User: The target is a PilZ domain-containing protein from Novosphingobium.

Target sequence: MLVKRAAGHEGNSWGAAPRGPVITATYRRGVLRAKVSVSELTCRSARIDSMDAVKPGMLVWITLPGLEARPATVDWTSGFTAGLSFEAPLHPAILDAILDGRIGSVH

Starting binder: NEGEVDVERYLRFIITDLERALRSGVQSLEVAFEFVRDNLRILARRSKGKLRVSPSILREARRVARDNPDLLEKVLRAMEEAERQQ

Folding the sequences together gives this model.
């Protein structure tokens, strides 16, 4: 989808940073399980970076810090980046806590 | 044909995302290492035996993790293991 490519174009430039906090989450697609980089997290969506090759329409599962795994659909891809939409949105207070590092203490 | 992985670009991405994770400060060094290890394994598999870590990538890894010598050592070992085990 051409309309969705603009969201992912600038995050991979040499020296450029994605906007907002970057966190690491657990990603699952079938039997593949890996840590991935999550950025541009909103209540309804996220950008992930990983070496896994996905296509729009695929179902994946993301475990954000302190939360249960949640289903997401791949909306678009660009290189090693994918845009995801959550099946059920995050509560805004939970989103804020994740972005502030108040949830998901490492063990 | 179009599924061929650009190994150098993807290795640079892994190092860039490690840098961003370290700067964010919201997660442990162990989780940052797990990101690198997991994605090196996926990349090695997708590269079909063609994964090679260039001197340029090694320099970037050293620069990014210079304040975390234990992490750097683990990252460099994971890169060596990915090359060896592919």
């Amino acid at each position: 989808m051409l309309v969705k490519r603009a969201a992912g174009h600038e995050g991979n430039s040499w020296g450029a940073a994605p906007r907002g906090p970057v966190i690491t989450a657990t990603y699952r697609r079938g039997v593949l399980r890996a840590k991935v980089s999550v950025s541009e997290l909103t209540c309804r969506s996220a950008r992930i970076d990983s070496m896994d090759a996905v296509k729009p329409g695929m179902l994946v599962w993301i475990t954000l810090p302190g939360l249960e795994a949640r289903p997401a659909t791949v909306d678009w891809t660009s290189g090693f980046t994918a845009g995801l939409s959550f099946e059920a949105p995050l509560h805004p207070a939970i989103l804020d806590a994740i972005l502030d590092g108040r949830i998901g203490s490492v063990h | 044909n179009e599924g061929e992985v650009d190994v150098e670009r993807y290795l640079r991405f892994i190092i860039t995302d490690l840098e961003r994770a370290l700067r964010s400060g919201v997660q442990s060094l162990e989780v940052a290492f797990e990101f690198v290890r997991d994605n090196l394994r996926i990349l090695a598999r997708r590269s079909k035996g063609k994964l090679r870590v260039s001197p340029s990538i090694l320099r970037e890894a050293r620069r990014v993790a210079r304040d975390n010598p234990d992490l750097l050592e683990k990252v460099l070992r994971a890169m060596e293991e990915a090359e060896r085990q592919q």

Advisor: The structures and binding effects that follow, however plausible, are computed rather than measured.

User: Does changing the binder's Phe13 to Leu, Arg23 to Asn and Glu34 to Gln make it a better binder?

Advisor: No, a far worse one, predicted to have no reliable pose. Phe13 lies against target Asp49, Ser50, Met51 and Phe80, and Glu34 against target Lys35, while Arg23 has no steady partner. Losing the ring or the acid could hurt, but the effects cannot be separated. The starting design remains the reference.

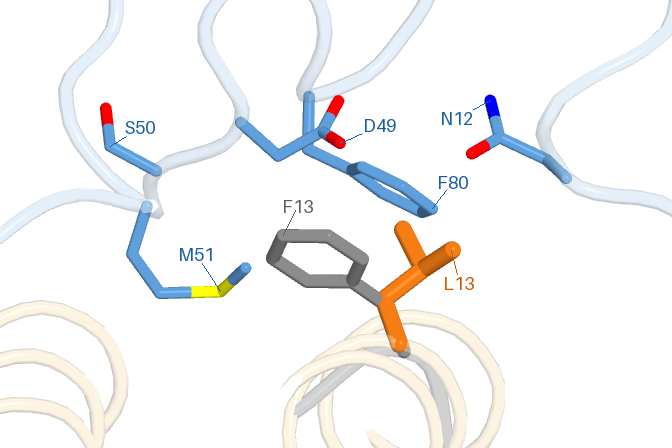
Phe13 to Leu, laid onto the earlier pose near target Asp49, Met51 and Phe80, with the old side chain gray, the new one orange and target residues blue. Here and below, any dashes link polar atoms that lie close in one sampled model; the text counts only contacts that most of the models share.

User: How should a candidate with Arg12 to Met, Phe13 to Leu and Glu60 to Asn rank against the reference?

Advisor: Far below it, with no dependable predicted complex. Of these binder residues, only Phe13 steadily touches the target. Suspicion falls on leucine, which may cover less of target Met51 and Phe80, though it is never tried alone.

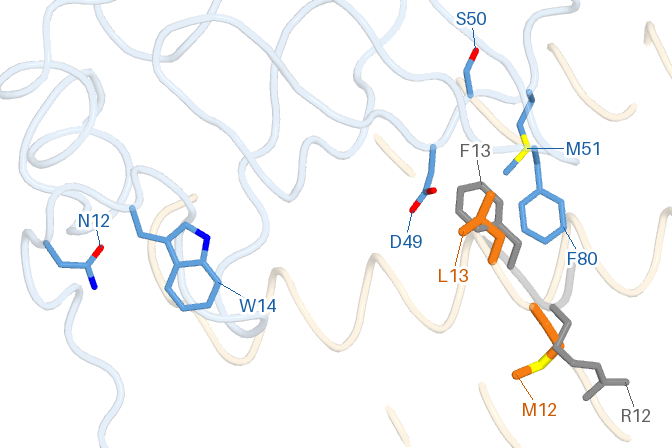
Phe13 to Leu and Arg12 to Met, with target Trp14, Asp49, Met51 and Phe80.

User: How do Arg23 to Glu and Asn39 to Phe alter recognition of the target?

Advisor: Predicted recognition worsens sharply, leaving the pose uncertain. Asn39, on the binder's second helix, hydrogen-bonds to the backbone of target Lys35 and Met51. Phenylalanine is bulkier and cannot make those bonds, a likely cause, although the charge reversal at position 23 may contribute.

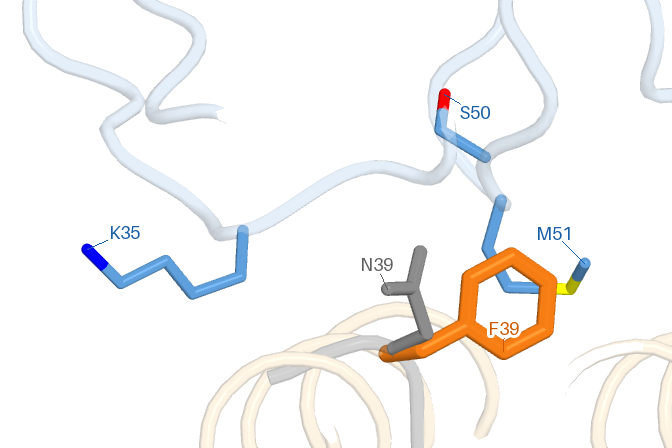
Asn39 to Phe, laid onto the earlier pose beside target Lys35, Ser50 and Met51.

User: Is Arg46 to Asn enhancing, neutral or detrimental for affinity?

Advisor: Strongly detrimental in the prediction, which finds no convincing pose. Binder Arg46 hydrogen-bonds to the backbone of target Met51 and rests against Ala53. Asparagine is polar too, but probably too short to reach that loop.

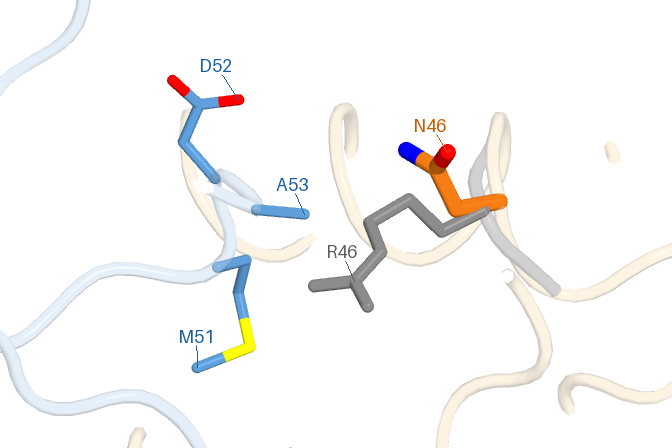
Arg46 to Asn, laid onto the earlier pose beside target Met51, Asp52 and Ala53.

User: Weaker or stronger: the binder with Asp17 to Gln, Val26 to Pro and Leu29 to Asp?

Advisor: Much stronger, as predicted, and it becomes the reference. Asp17, on the binder's first helix, hydrogen-bonds to target Ser37 but sits close to another negative charge, target Asp49. Neutral Gln17 gives up the bond and settles against Asp49, plausibly relieving repulsion. Binder position 26 only grazes the target and 29 has no steady contact, though either could help by shaping the binder.

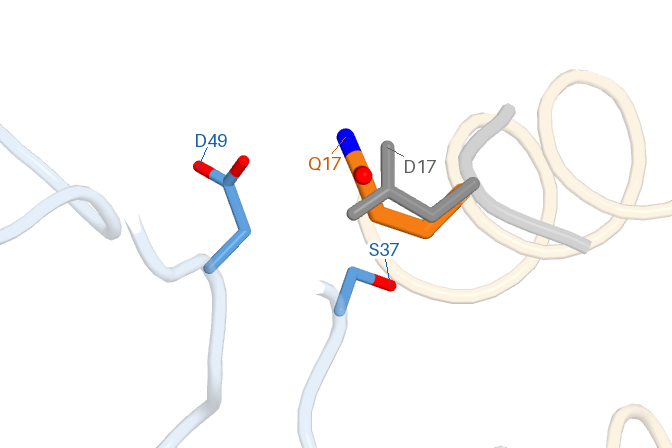
Asp17 to Gln, with target Ser37 and Asp49.

User: Describe how a candidate with Glu34 to Asp and Phe35 to Asp binds compared with the reference.

Advisor: It is expected to bind far more weakly, with no settled pose. Binder Glu34 forms a salt bridge with target Lys35, and binder Phe35 covers the target strand from Lys35 to Ser37. The changes shorten the acid and replace a hydrophobic ring with a charge that is probably costly to bury.

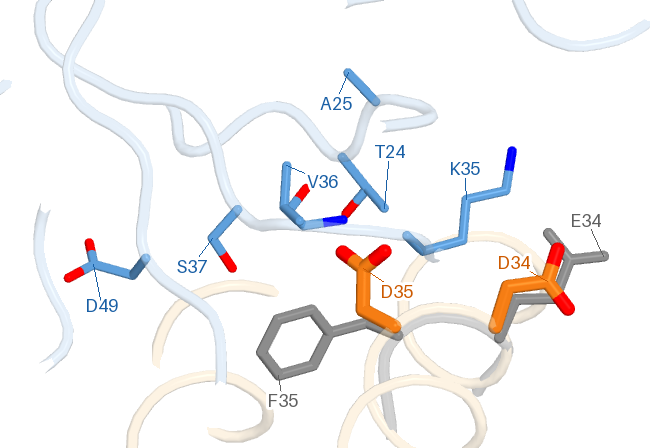
Phe35 to Asp and Glu34 to Asp, laid onto the earlier pose along target Lys35, Val36 and Ser37.

User: Do Phe13 to Tyr and Ala65 to Leu make a better binder?

Advisor: Yes, they are predicted to, and both carry forward. Tyr13 keeps the ring against target Asp49 and Phe80, loses touch with Met51 and adds a hydrogen bond to Asp49. Elsewhere, binder Ser24 gains contact with target Val22, while binder Gln27 loosens its hold on target Thr24. The new hydroxyl is an appealing explanation, but Leu65, off the interface in the third helix, may share the credit.

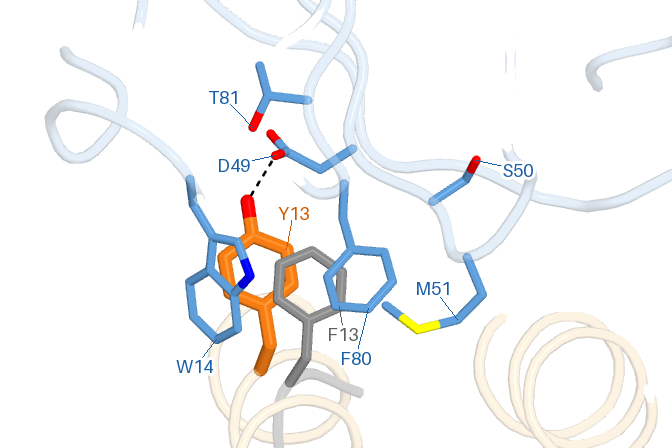
Phe13 to Tyr, with target Asp49, Met51, Phe80 and Thr81.

User: Where does a candidate with Tyr13 to Phe, Pro26 to Val and Leu65 to Ala rank?

Advisor: Below the reference in predicted binding. Phe13 regains target Met51 but loses the hydrogen bond to Asp49, Val26 brushes target Ile98 to Gly101, and Ala65 stays clear. The pose shifts, rearranging binder Gln27 around target Thr24. Any of these reversions could be responsible.

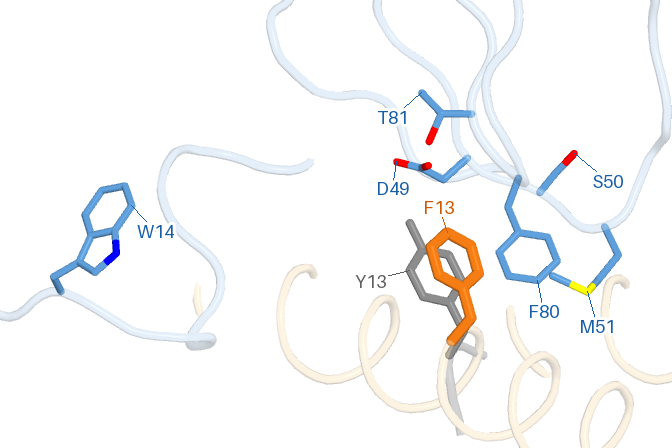
Tyr13 to Phe, with target Asp49, Met51, Phe80 and Thr81.

User: How do Tyr13 to Phe and Phe35 to Tyr alter recognition?

Advisor: Predicted recognition is essentially unchanged, so the reference stays. Position 13 again loses its bond to target Asp49, but binder Gln17 now makes one, perhaps compensating. Tyr35 keeps target Lys35 and Val36 while losing Ser37. Unless opposing effects cancel, either ring seems acceptable at both positions.

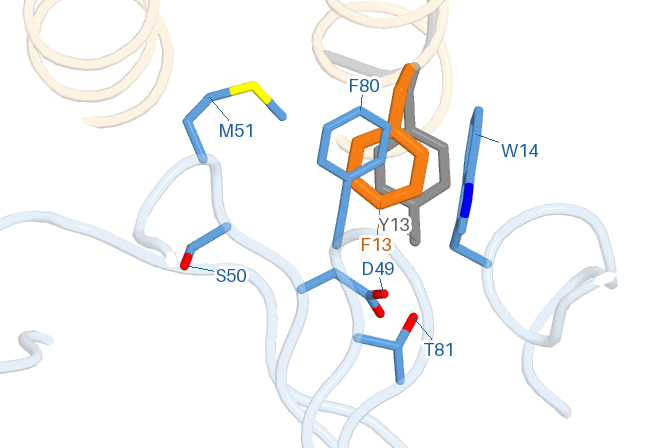
Tyr13 to Phe, near target Asp49, Met51 and Phe80.

User: How would you classify the effect of Arg20 to Phe and Val31 to Tyr on affinity?

Advisor: Detrimental, according to the prediction. Phe20 keeps arginine's contacts with target Pro18 and Val22 and adds Ala17, while Tyr31 keeps target Thr24 and adds Lys35. Binder Tyr13 also gains a hydrogen bond to target Thr81. The contacts do not explain the decline: touching more is not necessarily fitting better.

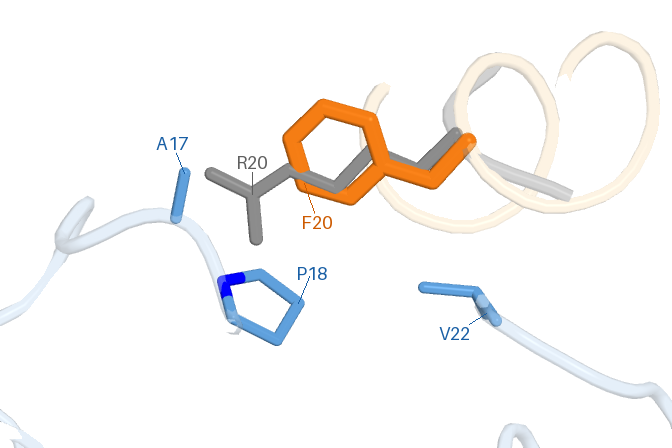
Arg20 to Phe, with target Ala17, Pro18 and Val22.

User: Weaker or stronger with Phe35 to Ala?

Advisor: Much weaker, as modelled. Alanine still touches target Lys35 and Val36 but no longer Ser37. The pose shifts, breaking binder Glu34's salt bridge and binder Gln27's hydrogen bond to target Thr24. Since this change comes alone, it suggests that the ring seats the helix and keeps neighbouring contacts aligned.

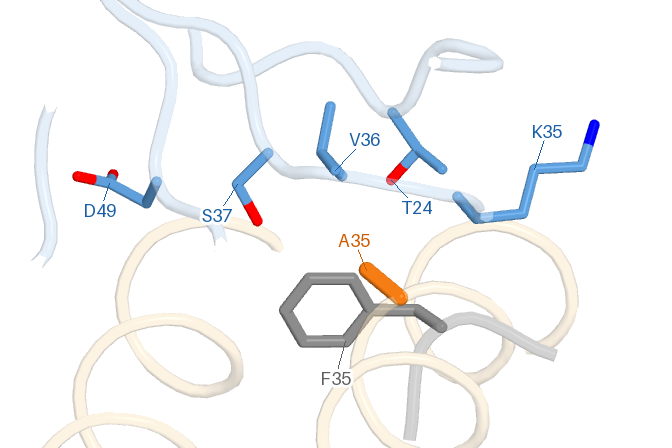
Phe35 to Ala, with target Thr24, Lys35, Val36 and Ser37.

User: Describe how the Tyr10 to Gly candidate binds compared with the reference.

Advisor: It is predicted to bind more tightly, and becomes the new reference. Tyr10, in the first helix, leans on target Met51 and Phe80, which glycine hardly reaches. However, binder Val5 now meets target Phe80, Tyr13 hydrogen-bonds to target Thr81, and Asn39 touches target Ser50. Glycine usually destabilises helices, but here removing the ring may let its neighbours settle closer.

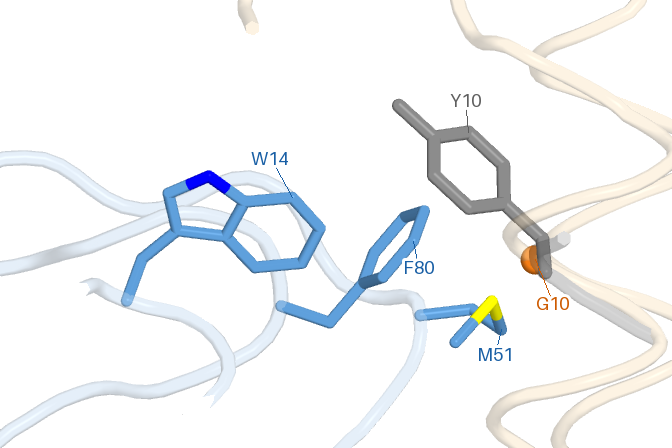
Tyr10 to Gly, with target Trp14, Met51 and Phe80.

User: Do Tyr13 to Glu, Asp38 to Trp and Leu43 to Phe improve the binder?

Advisor: No, it is predicted to be far worse, and docks differently. Glu13 abandons target Asp49 and Phe80 for a salt bridge with target Arg29. Trp38 touches target Thr26, Ala34 and Lys35 but lacks aspartate's bond to the Lys35 backbone, and Phe43 trades target Met51 for Val31. Repulsion from Asp49 and added bulk are both plausible causes.

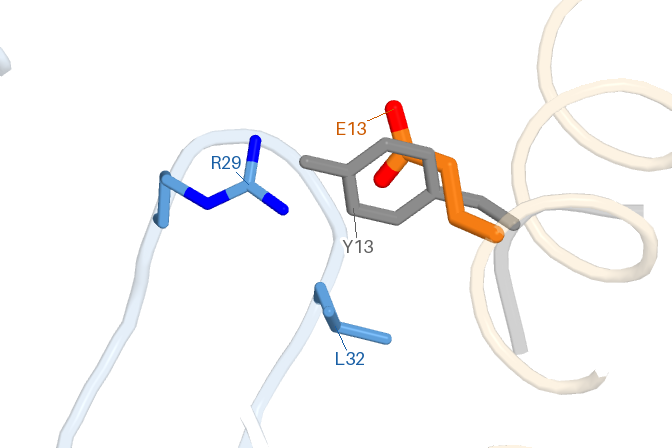
Tyr13 to Glu, with the old binder laid onto the new pose near target Arg29 and Leu32.

User: How should a candidate with Val31 to Lys and Phe35 to Trp be ranked?

Advisor: Far below the reference in the predictions. Lys31 still touches target Thr24 but brings a positive charge near target Lys35. Trp35 keeps the strand contacts and adds hydrogen bonds to target Ser37 and the Asp49 backbone, yet binder Ser24 lets go of target Pro21 and Val22. Repulsion or an oversized ring may outweigh the new bonds.

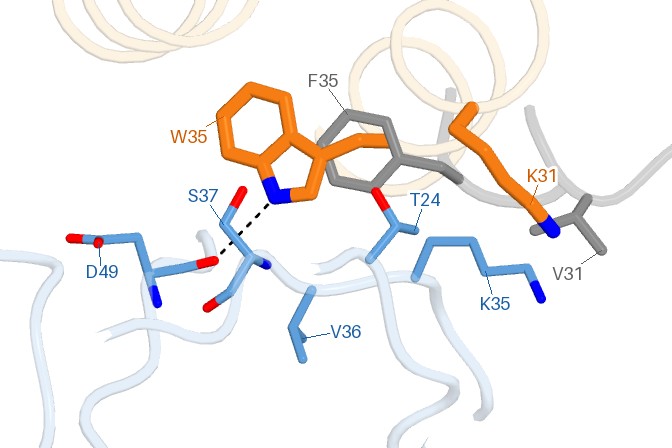
Phe35 to Trp and Val31 to Lys, with target Thr24, Lys35, Ser37 and Asp49.

User: What do Tyr13 to His, Ile14 to Tyr and Glu34 to Pro do to recognition?

Advisor: It is predicted to worsen greatly. His13 still hydrogen-bonds to target Asp49 but loses Thr81 and Met51. Tyr14 only skims target Met51, where isoleucine sits snugly. Pro34 gives up the salt bridge with target Lys35 and may distort its helix. Binder Ser24 and Gln27 also lose hydrogen bonds, so the damage is widespread and hard to assign.

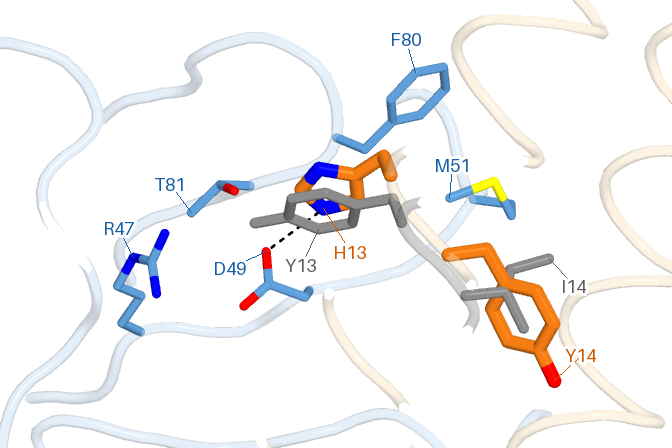
Tyr13 to His and Ile14 to Tyr, with target Asp49, Met51, Phe80 and Thr81.

User: Are Gly10 to Trp, Phe35 to Trp and Leu51 to Phe enhancing, neutral or detrimental together?

Advisor: Strongly detrimental to predicted affinity. Trp10 restores bulk against target Met51 and Phe80, Trp35 hydrogen-bonds to target Ser37, and binder position 51 stays off the interface. The pose shifts, separating binder Val5 from target Phe80, Tyr13 from target Thr81 and Gln17 from target Asp49. That fits crowding at position 10, though Trp35 is also suspect.

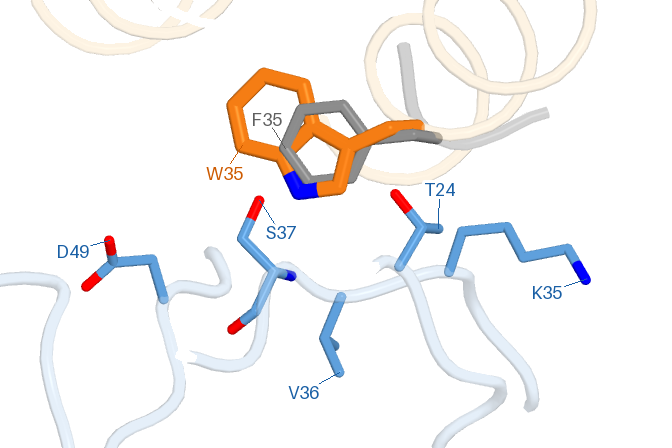
Phe35 to Trp, with target Lys35, Val36, Ser37 and Asp49.

User: Weaker or stronger with Gln17 to Leu?

Advisor: Neither: predicted binding is about the same, so Gln17 stays. Leucine lies against target Asp49 as glutamine does, and binder Tyr13 loses its bond to target Thr81 without evident cost. This suggests that position 17 depends more on avoiding negative charge than on being polar.

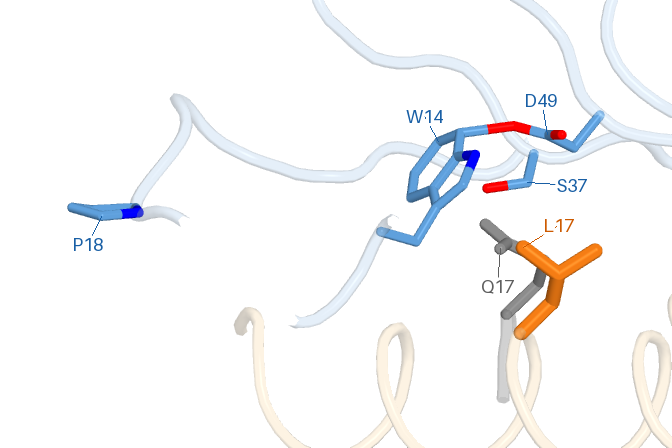
Gln17 to Leu, with target Pro18, Ser37 and Asp49.

User: Describe the binding of a candidate with Glu2 to Val, Glu34 to Met and Asp38 to Asn.

Advisor: It is expected to be far weaker than the reference, with no trustworthy pose. Glu2 has no steady target contact, but Met34 cannot form the salt bridge with target Lys35. Asp38 touches target Ala34 and hydrogen-bonds to the Lys35 backbone, and neutral asparagine may be a poorer acceptor there.

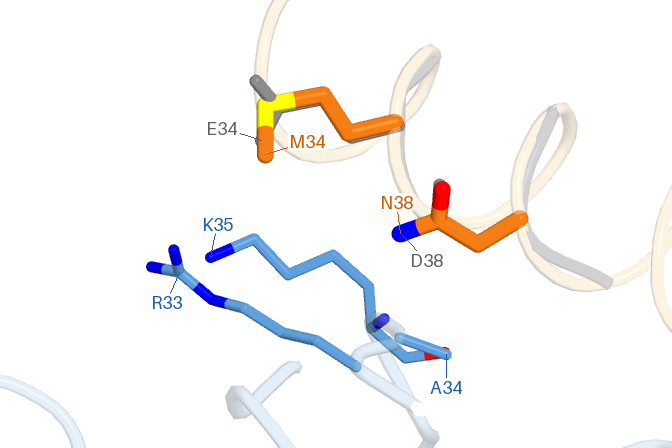
Asp38 to Asn and Glu34 to Met, laid onto the earlier pose beside target Arg33, Ala34 and Lys35.

User: Do Glu2 to Leu, Arg9 to Gln and Asp38 to Asn make a better binder?

Advisor: No, a far worse one, again without a reliable predicted pose. Binder Glu34 is retained this time, which points toward Asp38. But both candidates also replace Glu2, and this one removes the arginine resting against target Phe80, so the case remains open.

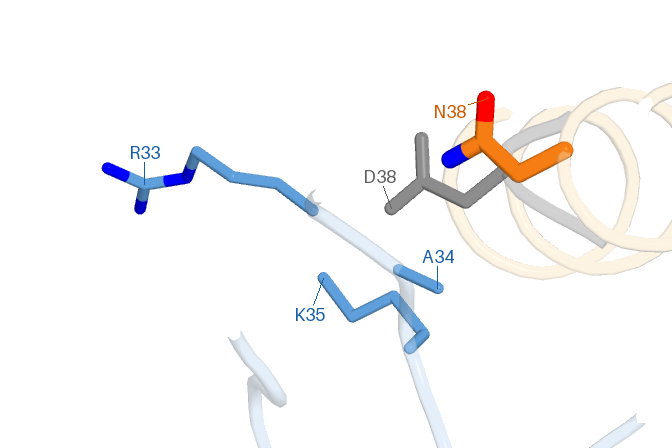
Asp38 to Asn, with target Arg33, Ala34 and Lys35.

User: Which design is best overall?

Advisor: The one carrying Tyr10 to Gly, Phe13 to Tyr, Asp17 to Gln, Val26 to Pro, Leu29 to Asp and Ala65 to Leu. It is predicted to bind far better than the starting design, with a confidently modelled interface.

Final binder: NEGEVDVERGLRYIITQLERALRSGPQSDEVAFEFVRDNLRILARRSKGKLRVSPSILREARRVLRDNPDLLEKVLRAMEEAERQQ

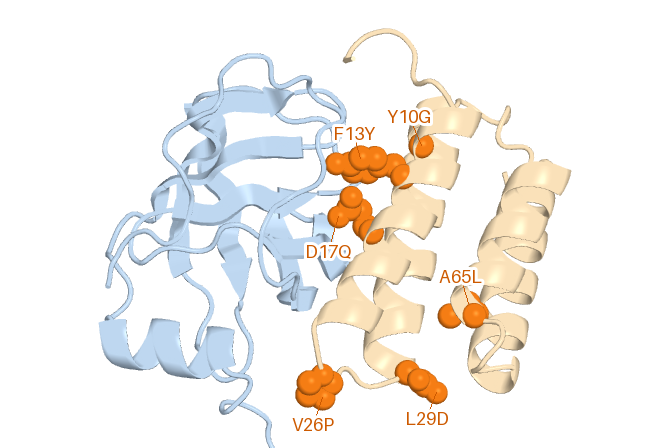
The whole final complex, with the target pale blue, the binder pale orange and side chains that differ from the start as orange spheres.

User: What does this target want from a binder?

Advisor: The predictions favor two helices gripping the target's Lys35 to Ser37 strand, its Asp49 to Ala53 stretch and Phe80. On the first helix, they favor tyrosine or phenylalanine at binder position 13, an uncharged residue such as glutamine or leucine at 17, and glycine over a large ring at 10.

On the second helix, the clearest preferences are a phenylalanine-sized ring at 35 and a long, hydrogen-bonding arginine at 46. Evidence from combined changes also favors keeping Glu34 and Asp38 facing target Lys35, Asn39 bonded to the target backbone, and Ile14 and Leu43 against target Met51.

The predictions discourage shrinking positions 35 or 46 and, less certainly, placing negative charge near target Asp49, positive charge near target Lys35, or proline within the second helix. Larger aromatics at 20, 31 and 35 add contacts, yet the candidates carrying Phe20, Tyr31 or Trp35 all fare worse, so the predictions favor fit over bulk.